The target is a DUF1918 domain-containing protein from Actinoplanes, and the sequence used here may be just one domain of it. The site of interest spans several beta strands and their neighboring loops.

Target sequence: MHAYIGDRLVIESLRPDVPTRISVIVGVSRPGGHPPYQVRWTSGGHVTLIIPGPDARLEPLPRAGDKVTQP

The starting design is a 77-residue minibinder that the prediction cannot place reliably on the target.

Starting sequence: QSYYDILLDGMIKMVRSLPPGSPIKIILQPEGPPEEKVRNLEKLIKTLKKLAAKLLERLKKEGLADKVSEISEEVLN

The predicted pose of the binder on its target:
């Protein structure tokens, strides 16, 4: 897994009563973007260290020229 | 055990950049489909506890214990 600061880390729960957790990568310690990551959870301002499993998904931050604006 | 040694090195680098007294939570996510997640959970918890203990040991050796107010562990299901 290769993450960059600003990417969203989406963690899906197997329990139907537990909502999907979404976090934003705020720290990466290695040049290849390997774990562990420092993340900020969208539900709060708390920052944690996470070692994601294979079911965690990275959603890249839209970076350059990817926005579509209606006139 | 090169993978966990790499993780520990990364964790230490992140701690160096934290304000003093920062809480740290190590979150580990089990692998695989639901049946394999249950079967792997005991191994994962054991690994997580070992990792947290090694992190604490490294923090003390490197004089970083004041950076961390607490270390907690969570396994995501």
């Amino acid at each position: 897994m290769h993450a960059y600061i600003g990417d969203r880390l989406v963690i899906e729960s197997l329990r139907p009563d537990v909502p999907t957790r979404i976090s934003v990568i705020v720290g990466v310690s290695r040049p290849g973007g390997h774990p562990p990551y420092q993340v900020r959870w969208t539900s709060g301002g708390h920052v944690t260290l996470i070692i994601p499993g294979p079911d965690a998904r990275l959603e890249p931050l839209p970076r350059a020229g990817d926005k579509v604006t209606q006139p | 055990q090169s993978y966990y040694d790499i993780l520990l090195d990364g964790m230490i680098k992140m701690v160096r950049s934290l304000p003093p007294g920062s809480p740290i939570k190590i979150i580990l996510q089990p692998e695989g489909p639901p049946e394999e997640k249950v079967r792997n959970l005991e191994k994962l918890i054991k690994t997580l506890k070992k990792l947290a203990a090694k992190l604490l040991e490294r923090l003390k050796k490197e004089g970083l214990a004041d950076k961390v107010s607490e270390i907690s562990e969570e396994v995501l299901n």

All structures and outcomes here are computed predictions, and none has been confirmed by experiment. Each variant swaps binder residues in the baseline, the best design so far, and is compared with it.

## Variant 1: Three swaps in the first helix

Problem: Without a reliable starting pose, the old residues have no contacts to go on. What comes of Ile6→Glu, Leu7→Ala and Met14→Phe?

Solution: The trio is predicted to weaken binding and is dropped. The binder still has no settled position, so contacts cannot explain the result.

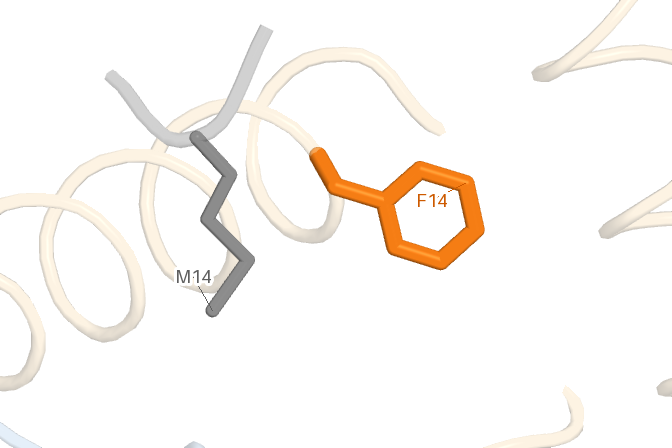
Met14→Phe, with the old binder laid onto the new pose; close-ups show old side chains in gray, new ones in orange and target residues in blue, though none is near enough here. Each close-up shows one of several predicted models, with close polar atoms joined by dashes; the text goes by what most predictions agree on, which may be fewer bonds.

## Variant 2: Leu7 and Lys37

Problem: Neither old residue has a known partner on the target. What do Leu7→Met in the first helix and Lys37→Arg in the second do?

Solution: They are predicted to strengthen binding, and both enter the baseline. A reliable pose appears, with Met7 against target Pro35, Pro36 and Ile51, and Arg37 grazing target Leu14 and Asp55. Flexible methionine may suit that nonpolar patch, though neither swap is tested alone.

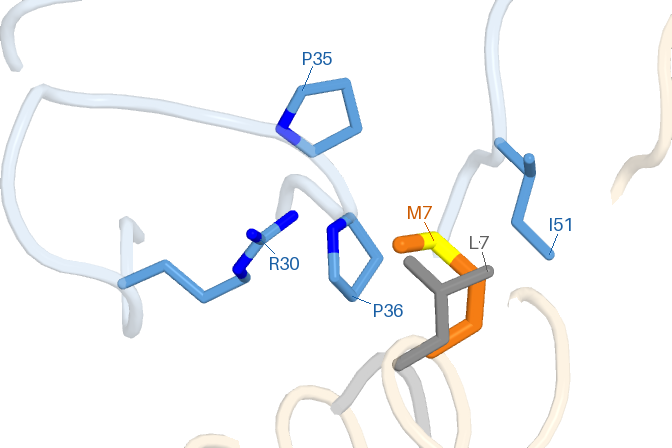
Leu7→Met beside target Arg30, Pro35, Pro36 and Ile51.

## Variant 3: Gly10 and Pro19

Problem: The binder's Gly10 makes a backbone hydrogen bond to target Ser29, while its loop residue Pro19 has no steady contact. How do Gly10→Asp and Pro19→Gly fare?

Solution: Predicted binding weakens, so the baseline stays. The pose becomes uncertain. Aspartate may crowd a close approach to the target, or glycine may loosen the binder's loop.

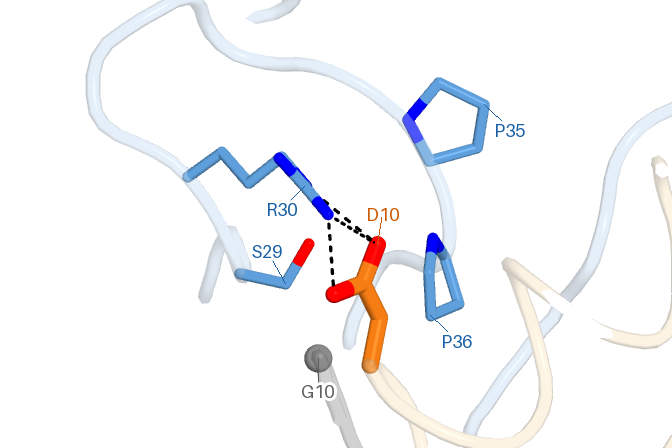
Gly10→Asp with target Ser29, Arg30, Pro35 and Pro36.

## Variant 4: Glu31 and Ile45

Problem: Binder Glu31 rests on target Pro54, and Ile45, in the binder's third helix, has no lasting target contact. What follows from Glu31→Gln and Ile45→Lys?

Solution: This pair is predicted to strengthen binding and is kept. Gln31 hydrogen-bonds to the backbone of target Pro52, and binder Gln29 meets target Ile11, although binder Glu74 loses its salt bridge to target Arg21. Unlike glutamate, glutamine's side chain can donate a hydrogen bond, which may contribute.

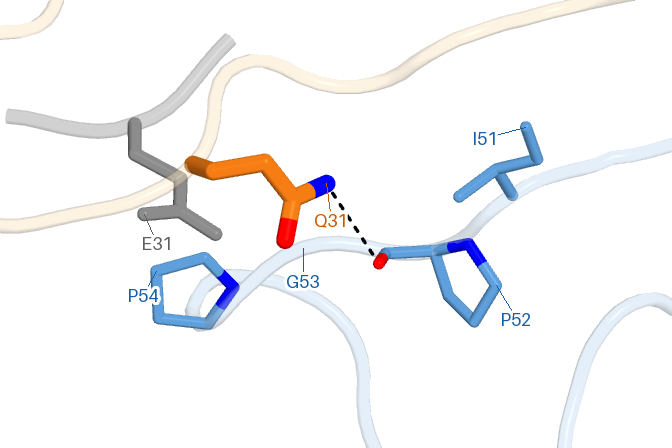
Glu31→Gln near target Ile51, Pro52, Gly53 and Pro54.

## Variant 5: Tyr3, Gln29 and Leu41

Problem: Binder Tyr3 touches target Ile51. On the binder's first strand, Gln29 contacts target Ile11, Pro52 and Gly53 and pairs backbones with Ile51. Binder Leu41 has no steady partner. What about Tyr3→Glu, Gln29→Arg and Leu41→Ile?

Solution: Binding is predicted to strengthen, and all three carry forward. Arg29 keeps the backbone pairing and forms a salt bridge with target Asp55, perhaps outweighing the nearby positive charge of target Arg21. Glu3 and Ile41 make no steady contact, but binder Met11, Ile24 and Ile26 gain packing along the target's Thr48–Ile51 strand.

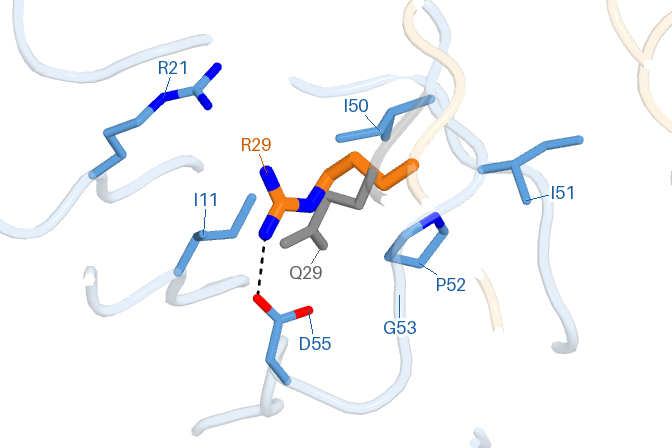
Gln29→Arg among target residues including Ile11, Arg21, Pro52 and Asp55.

## Variant 6: Glu3 and Lys25

Problem: Binder Glu3 has no stable contact, while binder Lys25 pairs its backbone with target Leu49. What is the effect of Glu3→Lys and Lys25→Arg?

Solution: The swaps are predicted to weaken binding sharply and are discarded. No trustworthy pose remains to show why. Reversing the charge at position 3 could bring repulsion from target Arg30, but the swap at 25 may also matter.

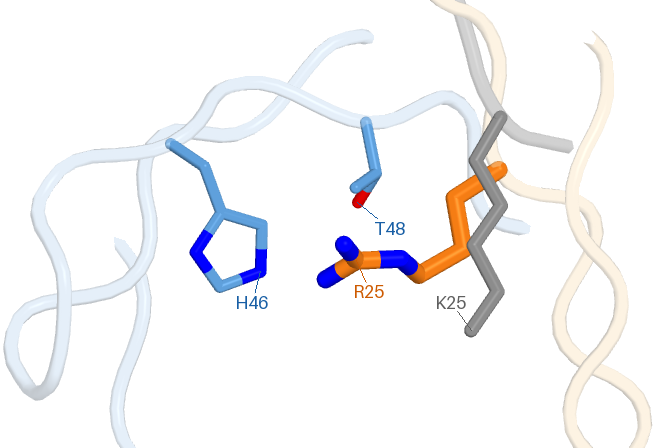
Lys25→Arg beside target His46 and Thr48.

## Variant 7: Met7 and Ile27

Problem: Binder Met7 lies against target Pro35 and Ile51. Binder Ile27 touches target Thr48 and Ile50 and pairs backbones with Leu49 and Ile51. Where do Met7→Ala and Ile27→Tyr lead?

Solution: Modelled binding weakens greatly, and the baseline holds. Tyr27 keeps those contacts and adds target Trp41, while Ala7 only brushes its surroundings. Lost methionine packing is a plausible cause, though tyrosine's bulk may carry its own cost.

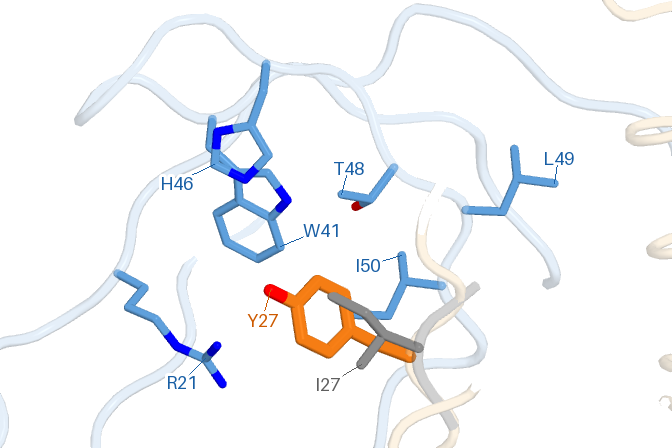
Ile27→Tyr with target residues including Trp41, Thr48, Leu49 and Ile50.

## Variant 8: Met7 alone

Problem: Binder Met7 sits on target Pro35 and Ile51. How does Met7→Phe change things?

Solution: This single swap is predicted to weaken binding severely, so methionine stays. The binder loses its defined pose. Hydrophobicity alone seems insufficient here, and a rigid ring probably fits less easily than a slender, flexible chain.

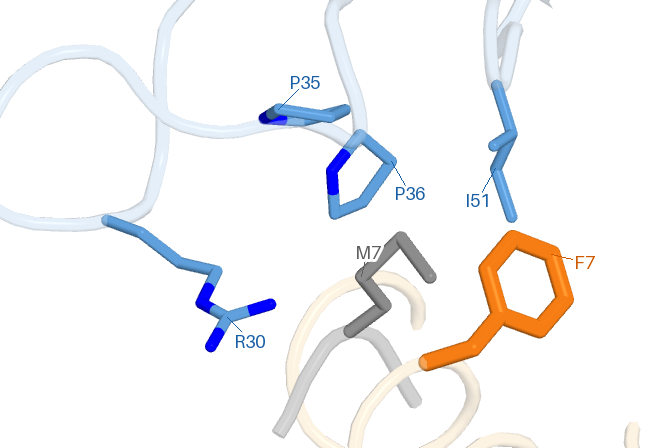
Met7→Phe near target Arg30, Pro35, Pro36 and Ile51.

## Variant 9: Ser22

Problem: Ser22 occupies a binder loop and makes no consistent contact with the target. What does Ser22→Lys do?

Solution: It is predicted to strengthen binding and joins the baseline. Lys22 finds no steady partner either, and binder Met7 loses its contact with target Pro35. The contacts do not explain this gain.

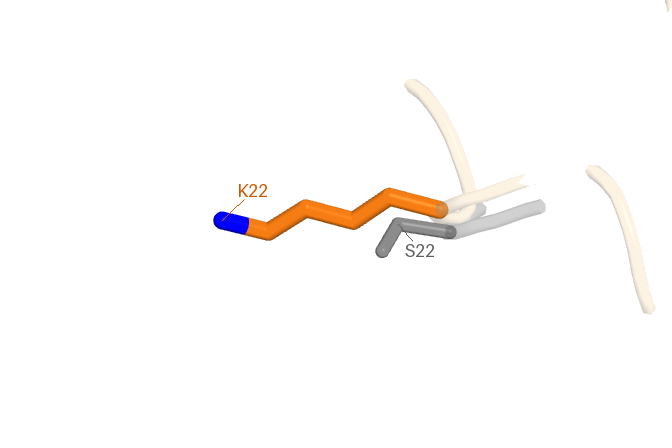
Ser22→Lys, with no target residue close enough to draw.

## Variant 10: Gly32 and Leu51

Problem: Binder Gly32 skims target Pro54, and the binder's Leu51 has no regular contact. What happens with Gly32→Glu and Leu51→Asn?

Solution: Together they are predicted to strengthen binding, making a new baseline. Neither position gains contacts, but binder Tyr4, Met7 and Lys25 now pack against target Ile51, Pro35 and Thr48, respectively. The benefit may be indirect, through a shift in how the binder sits.

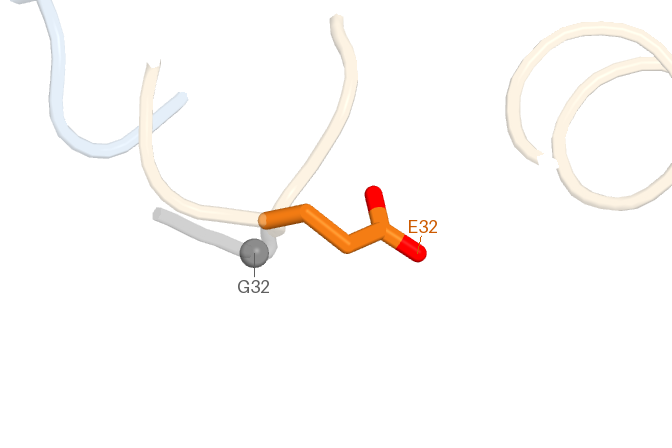
Gly32→Glu, with no target residue within drawing range.

## Variant 11: Glu3 and Ile6

Problem: In this baseline, binder Glu3 forms a salt bridge with target Arg30, and binder Ile6 leans on the same arginine. How do Glu3→Gln and Ile6→Tyr compare?

Solution: Binding is expected to weaken, and neither is kept. Tyr6 touches Arg30 and makes a backbone hydrogen bond to it, but the salt bridge disappears. Binder Met7 also loses target Pro35, and binder Gly10 its bond to target Ser29. Removing the charge, shifting the helix or both could be responsible.

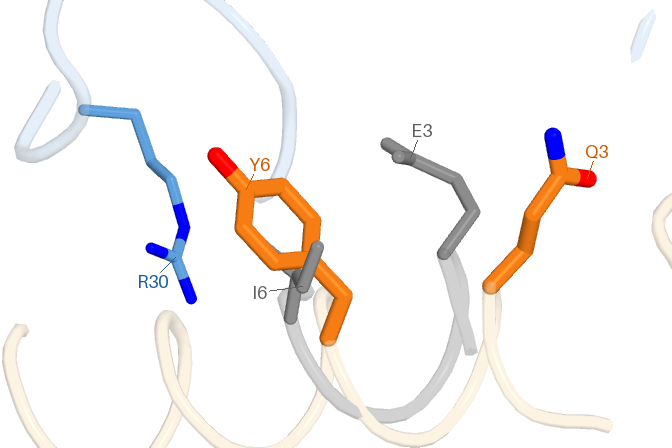
Ile6→Tyr and Glu3→Gln beside target Arg30.

## Variant 12: Arg29

Problem: Binder Arg29 touches target Ile11 and Pro52 and bridges to Asp55, but lies near the target's like-charged Arg21. What does Arg29→Phe bring?

Solution: The swap is predicted to weaken binding, so arginine remains. Phe29 keeps the backbone pairing and adds packing on target Ile50 and Ile51, while binder Lys25 and Ile27 lose some of theirs. The salt bridge is gone, and it is probably worth more than the ring's extra nonpolar contact.

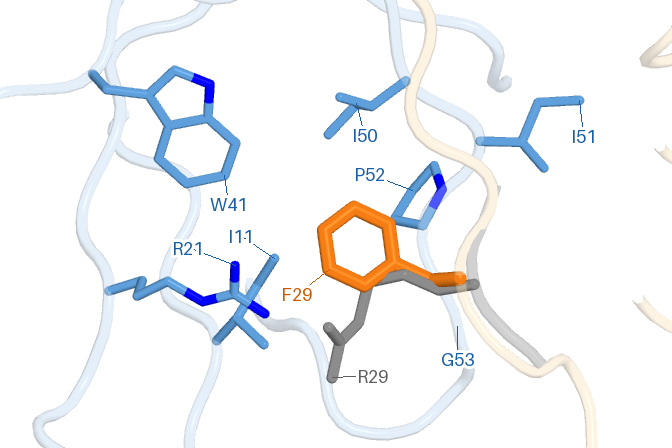
Arg29→Phe among target residues including Ile11, Arg21, Ile50 and Pro52.

## Variant 13: Lys45

Problem: Binder Lys45, which arrived with Gln31, has no steady target contact. What if Lys45→Ile restores the original residue?

Solution: Predicted binding is essentially unchanged, and the baseline keeps lysine. Ile45 also lacks a partner, while binder Arg29 trades target Ile11 for Ile50. This suggests that Gln31 is the more useful swap in variant 4.

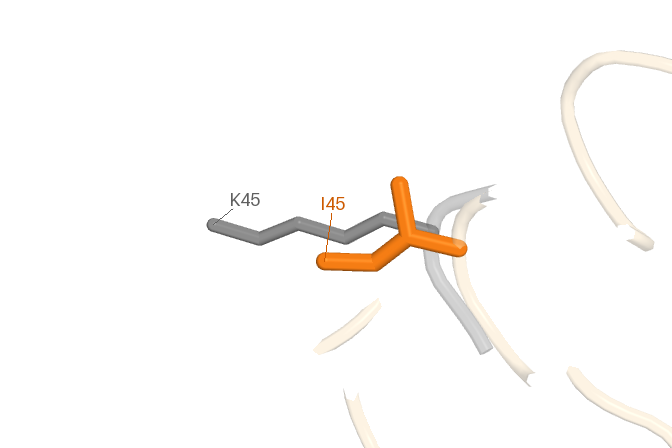
Lys45→Ile, with no target residue near enough to show.

## Variant 14: Ile6, Met11 and Pro30

Problem: Binder Ile6 touches target Arg30, binder Met11 nestles among target Pro36, Leu49 and Ile51, and binder Pro30 grazes target Gly53 and Pro54. What results from Ile6→Ser, Met11→Glu and Pro30→Tyr?

Solution: The set is predicted to weaken binding by a wide margin and is rejected. The binder can no longer be placed reliably. Putting a charge into Met11's nonpolar surroundings is a likely cost, though the three effects cannot be separated.

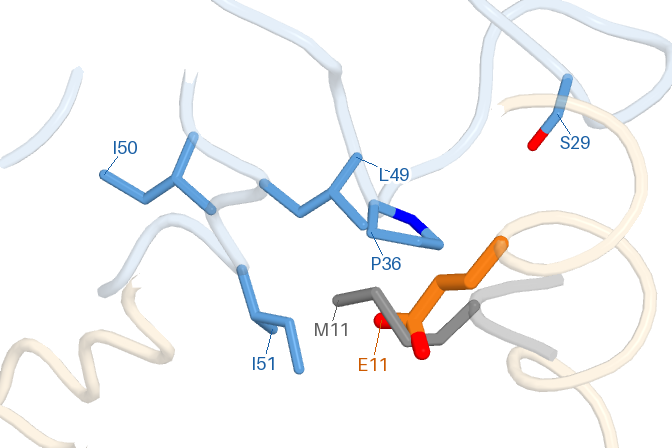
Met11→Glu with target Ser29, Pro36, Leu49, Ile50 and Ile51.

## Variant 15: Lys25 and Ile26

Problem: Binder Lys25 touches target Thr48 and pairs backbones with target Leu49, on which binder Ile26 rests. How do Lys25→Ile and Ile26→Thr play out?

Solution: Computed binding weakens markedly, leaving the baseline in place. Ile25 touches Leu49 without the backbone bond, and Thr26 now pairs with target Leu49 and Ile51. Binder Ile24 loses target Val47 and Thr48, and binder Glu3 loses its salt bridge. The strand appears to slip into a less favorable register.

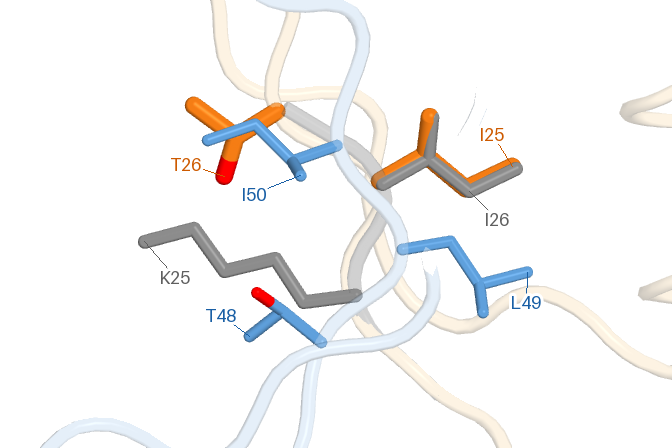
Lys25→Ile and Ile26→Thr along target Thr48, Leu49 and Ile50.

## Variant 16: Arg29 and Val38

Problem: Binder Arg29 bridges to target Asp55, and binder Val38 just reaches target Leu14. What happens when Arg29→Phe comes with Val38→Met?

Solution: This combination is predicted to weaken binding and is set aside. Phe29 packs as in variant 12, and Met38 has no steady contact. Binder Asn77 gains a backbone hydrogen bond to target Ser13, apparently too little to replace the salt bridge.

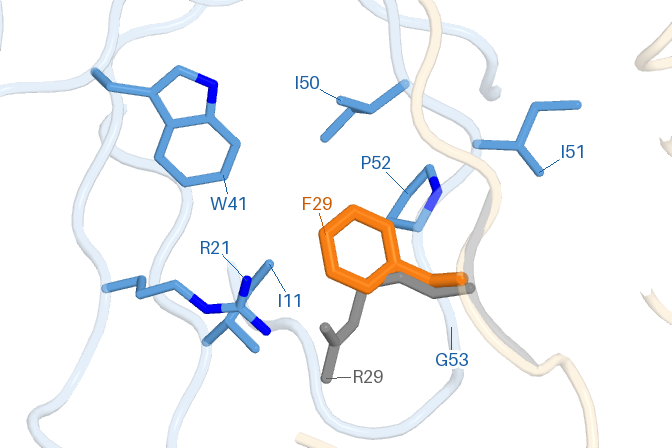
Arg29→Phe with target residues including Ile11, Ile50, Ile51 and Pro52.

## Variant 17: Gly10 and Pro30

Problem: Binder Gly10 bonds through its backbone to target Ser29, and binder Pro30 lightly touches target Gly53 and Pro54. What do Gly10→Leu and Pro30→His do?

Solution: They are predicted to weaken binding steeply and are not adopted. Leu10 presses on target Arg30 and Pro36, while His30 remains peripheral. Binder Met7 and Met11 gain contacts, but binder Met14 loses target Val28. As in variant 3, a side chain at position 10 may displace the helix, although losing proline's rigidity could also hurt.

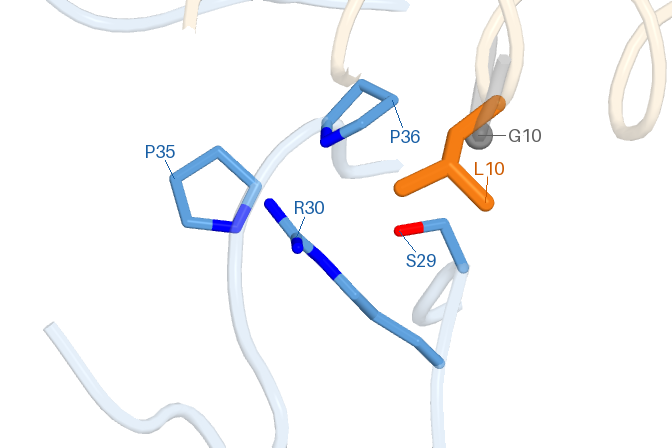
Gly10→Leu beside target Ser29, Arg30, Pro35 and Pro36.

## What this target wants

The best design is variant 10, predicted to bind far more strongly than the start and in a well-defined pose. It carries Tyr3→Glu, Leu7→Met, Ser22→Lys, Gln29→Arg, Glu31→Gln, Gly32→Glu, Lys37→Arg, Leu41→Ile, Ile45→Lys and Leu51→Asn.

Final sequence: QSEYDIMLDGMIKMVRSLPPGKPIKIILRPQEPPEERVRNIEKLKKTLKKNAAKLLERLKKEGLADKVSEISEEVLN

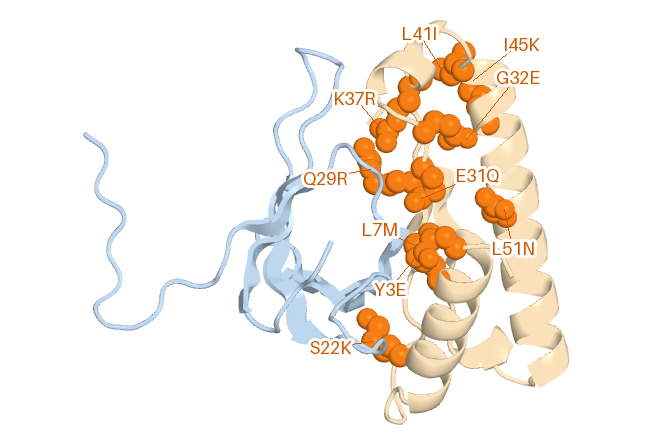
The final complex, with the target pale blue, the binder pale orange and side chains that differ from the start as orange spheres.

The predictions favor a binder that pairs a strand with the target's own. Binder Lys25, Ile27 and Arg29 make backbone bonds to target Leu49 and Ile51, supported by nonpolar side chains at binder positions 24 and 26 to 28. Alongside, the first helix lays Tyr4, Met7, Met11 and Met14 over a surface centered on target Pro35, Pro36, Leu49 and Ile51, with tiny binder Gly10 close to target Ser29.

Around this core, the favored side chains are polar and complementary. Binder Arg29 and Arg37 face target Asp55, binder Glu3 faces target Arg30, and binder Glu74 again bridges to target Arg21. The amide of binder Gln31 reaches the backbone of target Pro52.

The predictions argue most directly against phenylalanine at binder position 7 or 29. With less certainty, because the swaps come in groups, they also discourage alanine at 7, a side chain at 10, a negative charge at 11, removing the acid at 3, and changes at 25 and 26 that shift the strand pairing.